The surface covered by this nanobody is mainly one face of a helix in a DUF4398 domain-containing protein from Nitrosococcus. An exposed phenylalanine lies at its middle, with charged residues toward either end.

Target sequence: MLLPQTSSIKLLGILVATTGLGGLSSCASIPPPRGEVAEATFAVSEAQEAEASQYAPAELRSARKKLKAAESAMAEEDYEKARRLAEQALVDAQLAEAKAQAEIQRQGVEELRKSIEILRRELNKRSGSS

Starting nanobody: QVQLVESGGGLVQAGGSLRLSCAASGSTDNIKIMGWYRQAPGKQRELVAAIDDSDGTFYGDFVKGRFTISRGNAKNTVYLQMNSLSVEDTAVYYCAAYVELGLLTGKSYWGQGTQVTVSS

In silico complex, binder last:
């Protein structure tokens, strides 16, 4: 029988506190948000690869700031804060990537429109009659 | 500068298993996170599993205990054991690595992807 999803009870199930790891290590009831930080880390890197530093700089800067703050919160073992900041960094990075991709596409469409207009003028000249 | 090479993908029947491998080469000393993403047609790429340099692991919720990430004897190789596969697992699987370059900087590297196709 499949147990409840880990995301809904993982913090409660045995595990949450499981680090206690046989006893106790830090008495943390909230595990370190390693996955959330990893996901945000990759997302910020991907936004940079999508040229968000050029096409969505405010969003990329916000994502980087939040990721850095999440890493600092991890070092302070403030895991609830680290999780929130990592999740926010992920959202901001995804927005930055999406805005950069949209702007690149908009520029491509505009360049195509200009090319079509040039061709239309050339065709009018060649068939031009006056 | 890191190159990632995936292997182990292929066609498998539902309920079956596959083991993916990813070998990193190049400047691998500062790899902090390695992992797997997947992307199915028409869907966004999603994190499947990751392992950090302290062997802490993370899995996406859809994995539900069916997949296991592990590191090989050489710390620059990771594996993804995929059991109880279903048609919904059909995707291109990408190995990813995050390298810390120092001084507030880091960079992600991606493999070419390996196709996993699960037939019903």
């Amino acid at each position: 029988m499949l147990l409840p999803q880990t995301s809904s009870i993982k913090l409660l199930g045995i595990l949450v506190a499981t680090t206690g790891l046989g006893g106790l290590s830090s008495c943390a009831s909230i595990p370190p948000p390693r996955g959330e930080v990893a996901e945000a880390t990759f997302a910020v890197s991907e936004a940079q690869e999508a040229e968000a530093s050029q096409y969505a700089p405010a969003e990329l800067r916000s994502a980087r700031k939040k990721l850095k703050a999440a890493e600092s919160a991890m070092a302070e073992e403030d895991y609830e804060k680290a999780r929130r900041l990592a999740e926010q960094a992920l959202v901001d990075a995804q927005l930055a990537e999406a805005k950069a991709q949209a702007e690149i596409q908009r520029q491509g469409v505009e360049e195509l429109r200009k090319s079509i207009e040039i061709l239309r003028r050339e065709l009018n000249k060649r068939s031009g009659s006056s | 500068q890191v190159q990632l090479v995936e292997s182990g993908g292929g066609l498998v029947q539902a309920g079956g298993s596959l083991r993916l491998s990813c070998a990193a080469s190049g400047s691998t000393d500062n790899i902090k996170i390695m992992g797997w993403y997947r992307q199915a047609p028409g869907k966004q790429r999603e994190l499947v599993a990751a392992i950090d340099d302290s062997d802490g692991t993370f899995y996406g919720d859809f994995v539900k205990g069916r997949f296991t990430i592990s590191r090989g004897n050489a710390k620059n190789t990771v594996y993804l054991q995929m059991n109880s596969l279903s048609v919904e697992d059909t995707a291109v699987y990408y190995c990813a690595a995050y390298v810390e370059l120092g001084l507030l900087t880091g960079k992600s590297y991606w493999g070419q992807g390996t196709q996993v196709t699960v037939s019903s």

All structures and effects on binding described here come from computational prediction, not laboratory measurement. Numbering is sequential along each chain and follows no antibody scheme. Residues belong to the nanobody unless marked as the target's.

At the start, Ile33 in CDR1, framework Tyr37, and Ala96, Tyr98 and Ser108 in CDR3 surround target Phe42. Asp52, Arg45 and Lys107 form salt bridges with target Arg34, Glu46 and Glu49, respectively. Each mutant is made from, and compared with, the working design, meaning the best design so far.

## Mutant 1: positions 98 and 104

The p.Tyr98Arg and p.Leu104Pro mutant is predicted to bind far worse and is dropped. In CDR3, Tyr98 rests against target Thr41 and Phe42, and Leu104 against target Lys68. The mutant has no reliable placement on the target. Arginine may be a poor substitute for an aromatic ring, or proline may distort the loop, but their effects cannot be separated.

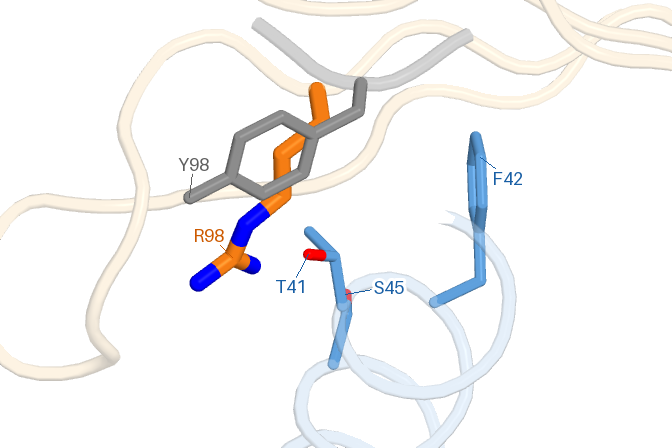
The p.Tyr98Arg mutation, with the old side chain in gray, the new one in orange, and target Thr41, Phe42 and Ser45 in blue. The close-ups each come from a single predicted structure, whose polar contacts are dashed; the text counts only contacts that most of the models share.

## Mutant 2: position 104

Given p.Leu104Gly, binding is expected to improve, and the mutation enters the working design. Glycine gives up the leucine's contact with target Lys68 and finds no lasting partner. That contact is apparently dispensable, and glycine's backbone freedom may help CDR3 settle.

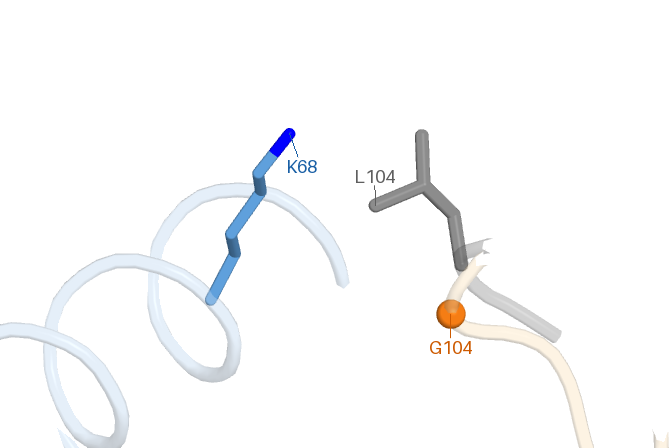
The p.Leu104Gly mutation beside target Lys68.

## Mutant 3: positions 58 and 98

Under p.Phe58Ile and p.Tyr98Ser, predicted affinity falls sharply, and neither is kept. Phe58 in CDR2 ordinarily lies over target Gly35, and Tyr98 over target Thr41 and Phe42. No dependable complex emerges for the mutant. Serine may leave a gap at the center of the interface, although isoleucine could also contribute to the loss.

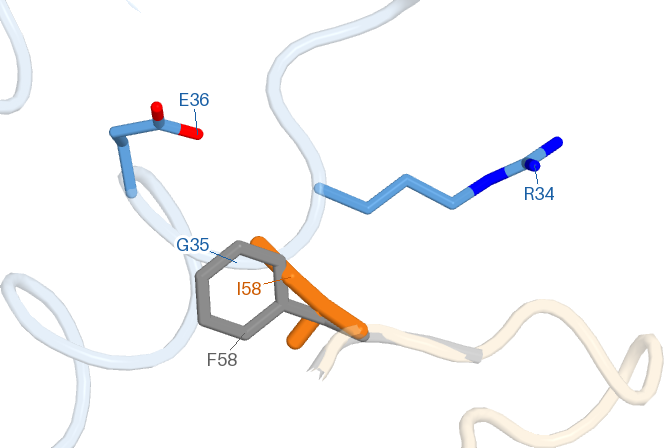
The p.Phe58Ile mutation near target Arg34, Gly35 and Glu36, with the mutant superimposed on the earlier pose.

## Mutant 4: position 104

It would seem that p.Gly104Tyr leaves computed affinity lower, so glycine stays. Tyrosine restores packing against target Lys68, where glycine has no steady contact. As with leucine, reaching this lysine appears to bring no net benefit.

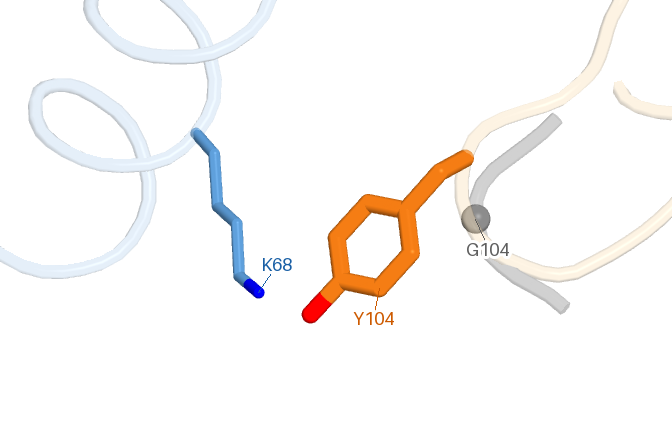
The p.Gly104Tyr mutation with target Lys68.

## Mutant 5: position 58

The p.Phe58Ser mutant is modelled as binding more strongly than the working design and replaces it. Whereas phenylalanine simply lies against target Gly35, serine hydrogen bonds to that residue's backbone and packs against target Arg34. A glycine leaves the helix backbone accessible, which plausibly suits a small polar partner better than a bulky ring.

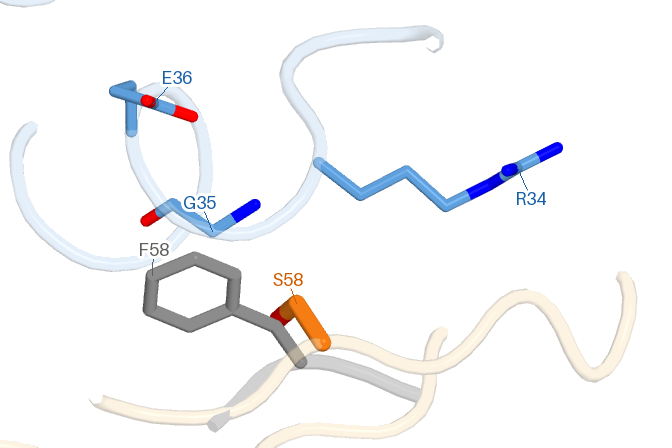
The p.Phe58Ser mutation opposite target Arg34, Gly35 and Glu36.

## Mutant 6: position 106

The p.Gly106Ser mutant is discarded, as it is predicted to bind much worse. Gly106 in CDR3 only grazes target Ser45, yet with serine the nanobody cannot be placed with confidence. The position may lack room for a side chain, or require backbone angles that glycine adopts most easily.

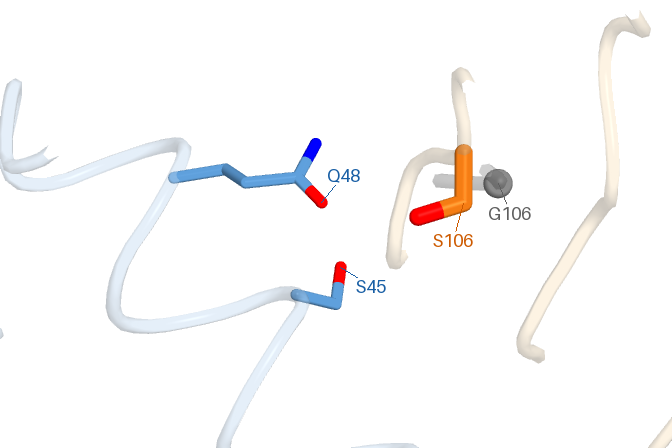
The p.Gly106Ser mutation near target Ser45 and Gln48.

## Mutant 7: positions 105 and 106

Given p.Thr105Ile and p.Gly106Ser, expected binding is greatly diminished, and both are rejected. Thr105 has no persistent target contact, Gly106 skims target Ser45, and the mutant's binding geometry is uncertain. Because the serine alone produces a large loss, this pair says little about isoleucine.

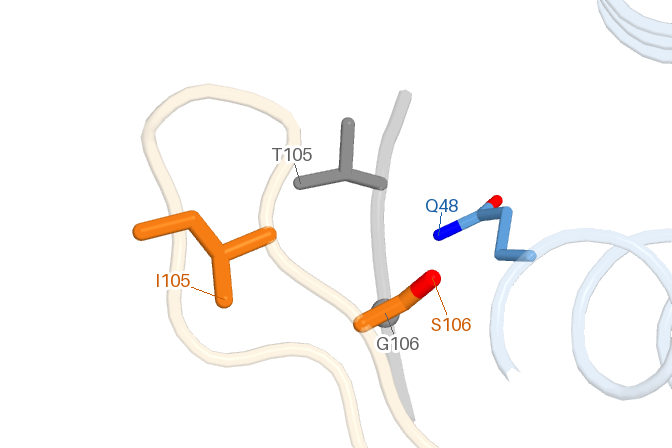
The p.Thr105Ile and p.Gly106Ser mutations with target Gln48.

## Mutant 8: positions 56 and 108

Under p.Gly56Thr and p.Ser108Asn, modelled affinity goes down, and the working design stands. Thr56 in CDR2 packs against target Arg34, which glycine only brushes. Asn108 retains serine's hydrogen bonds to target Ser45 and Glu46 and also bonds to the backbone of target Phe42. However, the nanobody shifts, and Ser58 loses its bond to target Gly35. The larger side chains may gain local contact at the expense of overall fit.

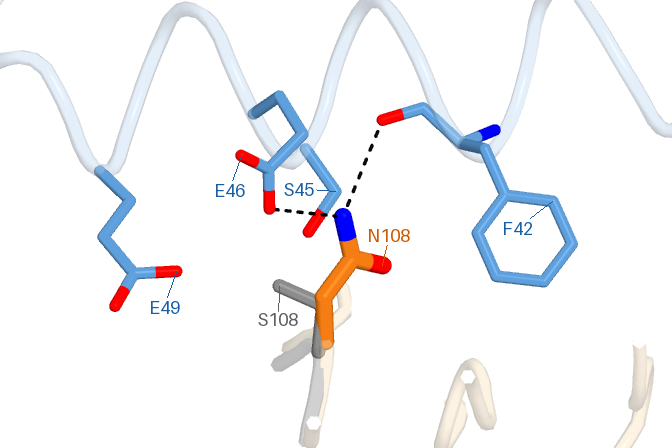
The p.Ser108Asn mutation among target Phe42, Ser45, Glu46 and Glu49, with the old binder superimposed on the new pose.

## Mutant 9: position 33

It appears that p.Ile33Leu leaves predicted affinity about where it was, so isoleucine remains. Both isomers reach from CDR1 to target Ala38, Thr41 and Phe42. This largely nonpolar patch seems to accept either branching pattern.

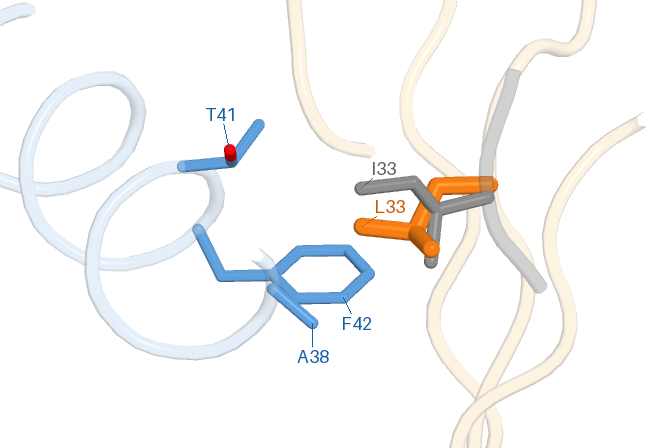
The p.Ile33Leu mutation against target Ala38, Thr41 and Phe42.

## Mutant 10: positions 57 and 58

With p.Thr57Ser and p.Ser58Gly, the mutant is computed to bind more strongly and becomes the working design. Residue 57 scarcely meets target Arg34 in either form. Gly58 gives up serine's packing and hydrogen bond, keeping only light contact with target Arg34 and Gly35, and the nanobody repositions. A less bulky CDR2 may let the rest of the interface sit better, although neither mutation can be credited alone.

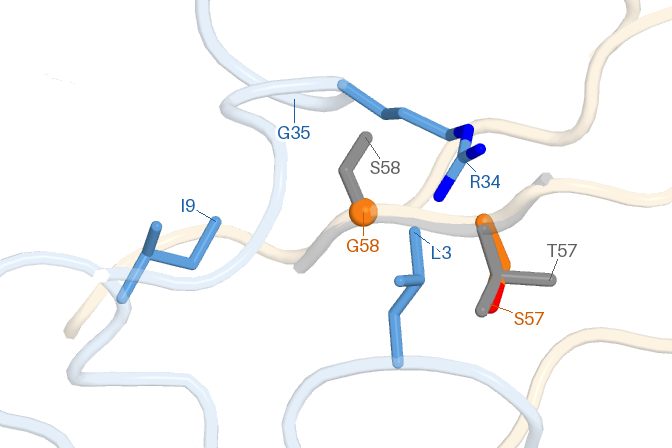
The p.Thr57Ser and p.Ser58Gly mutations with target Leu3, Ile9, Arg34 and Gly35, the old binder overlaid on the new pose.

## Mutant 11: positions 33 and 106

The p.Ile33Val and p.Gly106Leu mutant is predicted to bind far worse and is set aside. Ile33 normally covers target Ala38, Thr41 and Phe42, while Gly106 just reaches target Ser45. The mutant's orientation is too uncertain for contacts to be read. The loss fits a need for glycine at 106, though the shorter valine may also loosen the central packing.

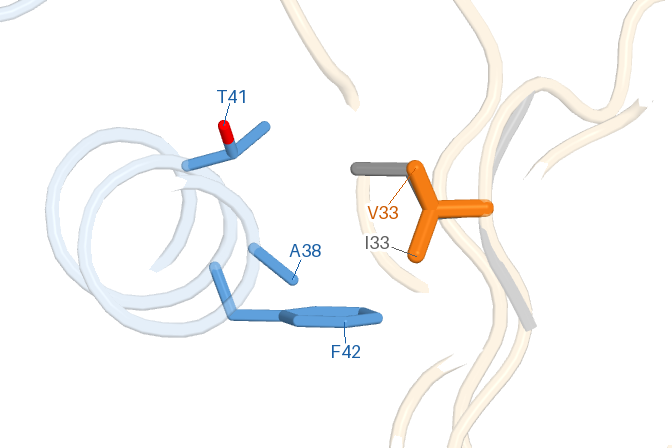
The p.Ile33Val mutation near target Ala38, Thr41 and Phe42, with the mutant overlaid on the earlier pose.

## Mutant 12: positions 57 and 108

Given p.Ser57Thr and p.Ser108Asn, expected binding is essentially unaltered, and neither is adopted. Residue 57 remains at the fringe of target Arg34. Asn108 keeps serine's bonding to target Ser45 and adds hydrogen bonds with target Phe42, Glu46 and Glu49, but Lys107 loses its salt bridge to that last glutamate. The gains and the loss may cancel.

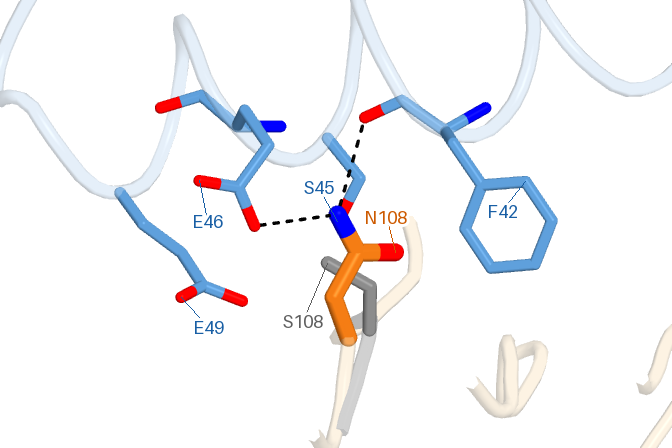
The p.Ser108Asn mutation with target Phe42, Ser45, Glu46 and Glu49.

## Mutant 13: position 33

Under p.Ile33Leu, now in the Ser57 and Gly58 background, computed affinity holds roughly steady, and isoleucine is retained. Leucine again covers target Ala38, Thr41 and Phe42. Elsewhere, Arg45 gains a salt bridge to target Glu46 while Ser108 stops packing against target Phe42, apparently an even exchange.

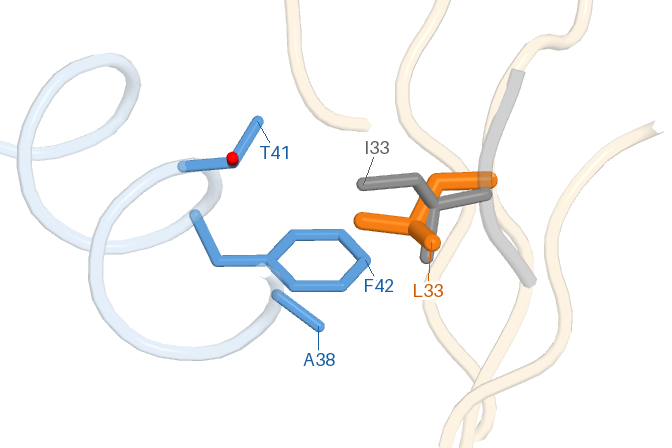
The p.Ile33Leu mutation facing target Ala38, Thr41 and Phe42.

## Mutant 14: positions 50 and 52

It would seem that p.Ala50Ile and p.Asp52Gly, both in CDR2, leave predicted affinity far lower, so the pair is dropped. Alanine hardly reaches target Ala38, whereas isoleucine presses against both it and target Gly35. Glycine abolishes the salt bridge from Asp52 to target Arg34. The nanobody moves, with Leu47 leaving target Gly35 and Arg45 pairing with target Glu46. Added bulk, the lost bridge to the arginine, or both could be responsible.

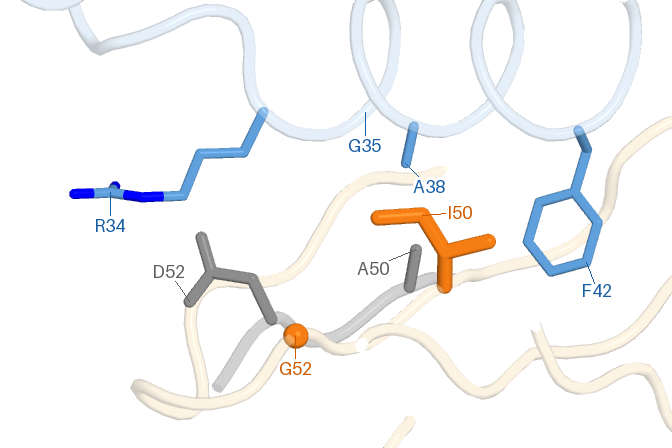
The p.Ala50Ile and p.Asp52Gly mutations near target Arg34, Gly35, Ala38 and Phe42.

## Mutant 15: position 104

Assessed in the present background, the p.Gly104Tyr mutant is modelled as binding about as strongly as the working design, which keeps its glycine. Where glycine has no stable partner, tyrosine lies against target Leu67, Lys68 and Glu71. It also hydrogen bonds to that glutamate and, through its backbone, to target Arg64, while the Gly106 backbone gains a bond to target Ser45. Tyrosine is better tolerated than in mutant 4, but the contacts do not explain the absence of a gain.

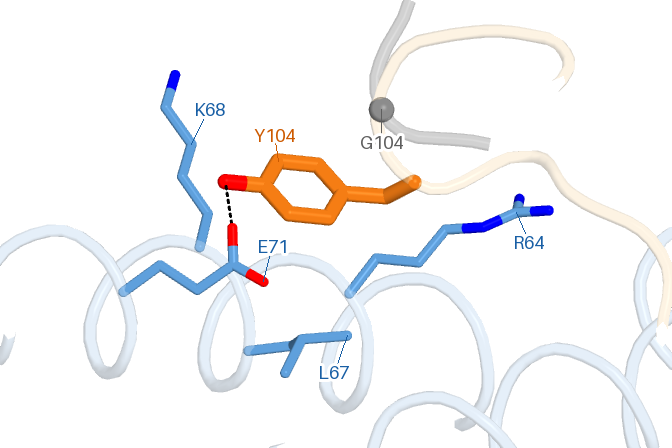
The p.Gly104Tyr mutation beside target Arg64, Leu67, Lys68 and Glu71.

## Mutant 16: position 98

The p.Tyr98Trp mutant shows no real gain or loss in predicted binding and is not carried forward. Tryptophan preserves packing against target Thr41 and Phe42 but not target Ser45, which also loses its hydrogen bond with the Ser108 backbone. Either aromatic side chain seems able to cover the central patch.

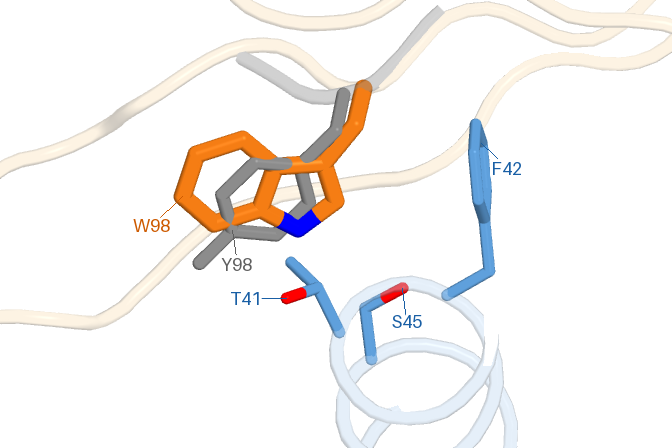
The p.Tyr98Trp mutation over target Thr41, Phe42 and Ser45.

## Mutant 17: position 58

Given p.Gly58Tyr, binding is expected to be much diminished, and glycine is kept. In place of glycine's glancing contacts, tyrosine packs against target Arg34, Gly35 and Ala38, and the nanobody is displaced. Together with the benefit of removing phenylalanine in mutant 5, this suggests that a ring here interferes with seating on the helix.

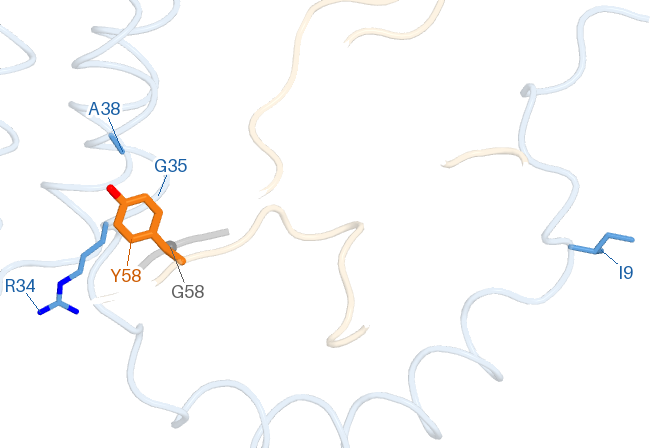
The p.Gly58Tyr mutation with target Ile9, Arg34, Gly35 and Ala38.

## Mutant 18: position 52

Under p.Asp52Glu, computed affinity stays about level, and aspartate remains. The longer glutamate keeps the negative charge but packs against target Arg34 without forming the salt bridge, and the binding orientation changes. The exact bridge therefore seems replaceable, perhaps because packing and a nearby opposite charge suffice.

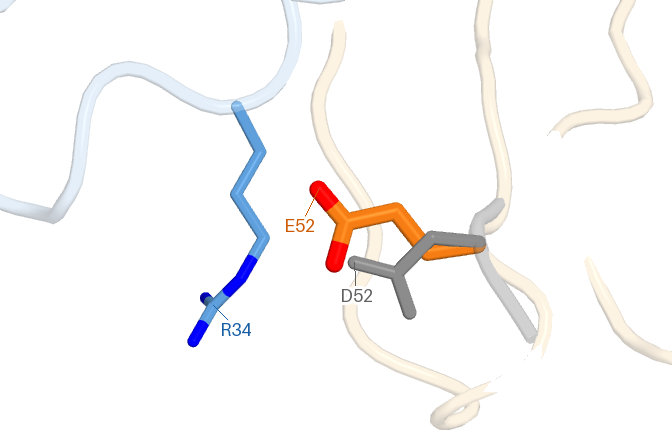
The p.Asp52Glu mutation beside target Arg34, with the old binder superimposed on the new pose.

## The resulting design and the target's preferences

The best design overall is mutant 10, which carries p.Thr57Ser, p.Phe58Gly and p.Leu104Gly relative to the start. It is predicted to bind far better than the starting nanobody, and its interface is modelled with confidence.

Final nanobody: QVQLVESGGGLVQAGGSLRLSCAASGSTDNIKIMGWYRQAPGKQRELVAAIDDSDGSGYGDFVKGRFTISRGNAKNTVYLQMNSLSVEDTAVYYCAAYVELGLGTGKSYWGQGTQVTVSS

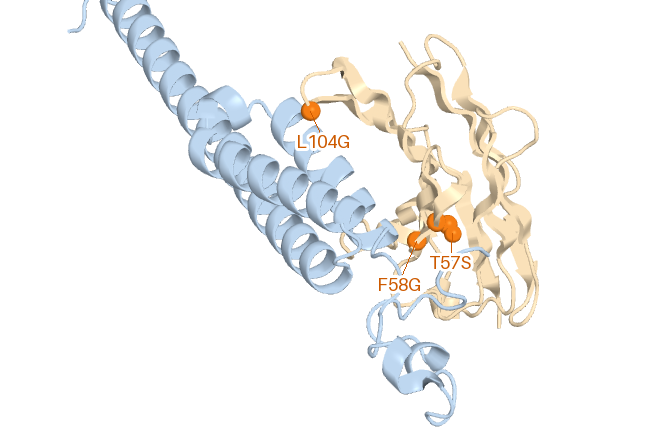
The whole final complex, with the target in pale blue, the nanobody in pale orange, and side chains that differ from the start as orange spheres.

The predictions favor a nonpolar cradle for target Phe42, built from Ile33, Tyr37, Ala96 and Tyr98. Leucine serves about equally well at 33, as does tryptophan at 98. Both mutants lacking an aromatic residue at 98 fare very poorly, although each carries a second mutation.

Around this center, the favored design offers an acidic residue at 52 to target Arg34 and a basic one, Lys107, to target Glu49. Ser108 hydrogen bonds to target Ser45, framework Trp110 bonds to and packs against target Glu46, and framework Leu47 covers target Gly35 and Glu39. Positions 37, 47, 96, 107 and 110 are never varied, so their roles rest on modelled contacts alone.

Elsewhere, the predictions favor small residues: glycine or serine at 58, and glycine at 104 and 106. They argue against an aromatic ring opposite target Gly35, any of the side chains tried at 106, and added bulk at 50 combined with loss of the acid at 52. Extra peripheral contact is a poor guide on this surface, where every predicted improvement comes from making side chains smaller while leaving the central cradle intact.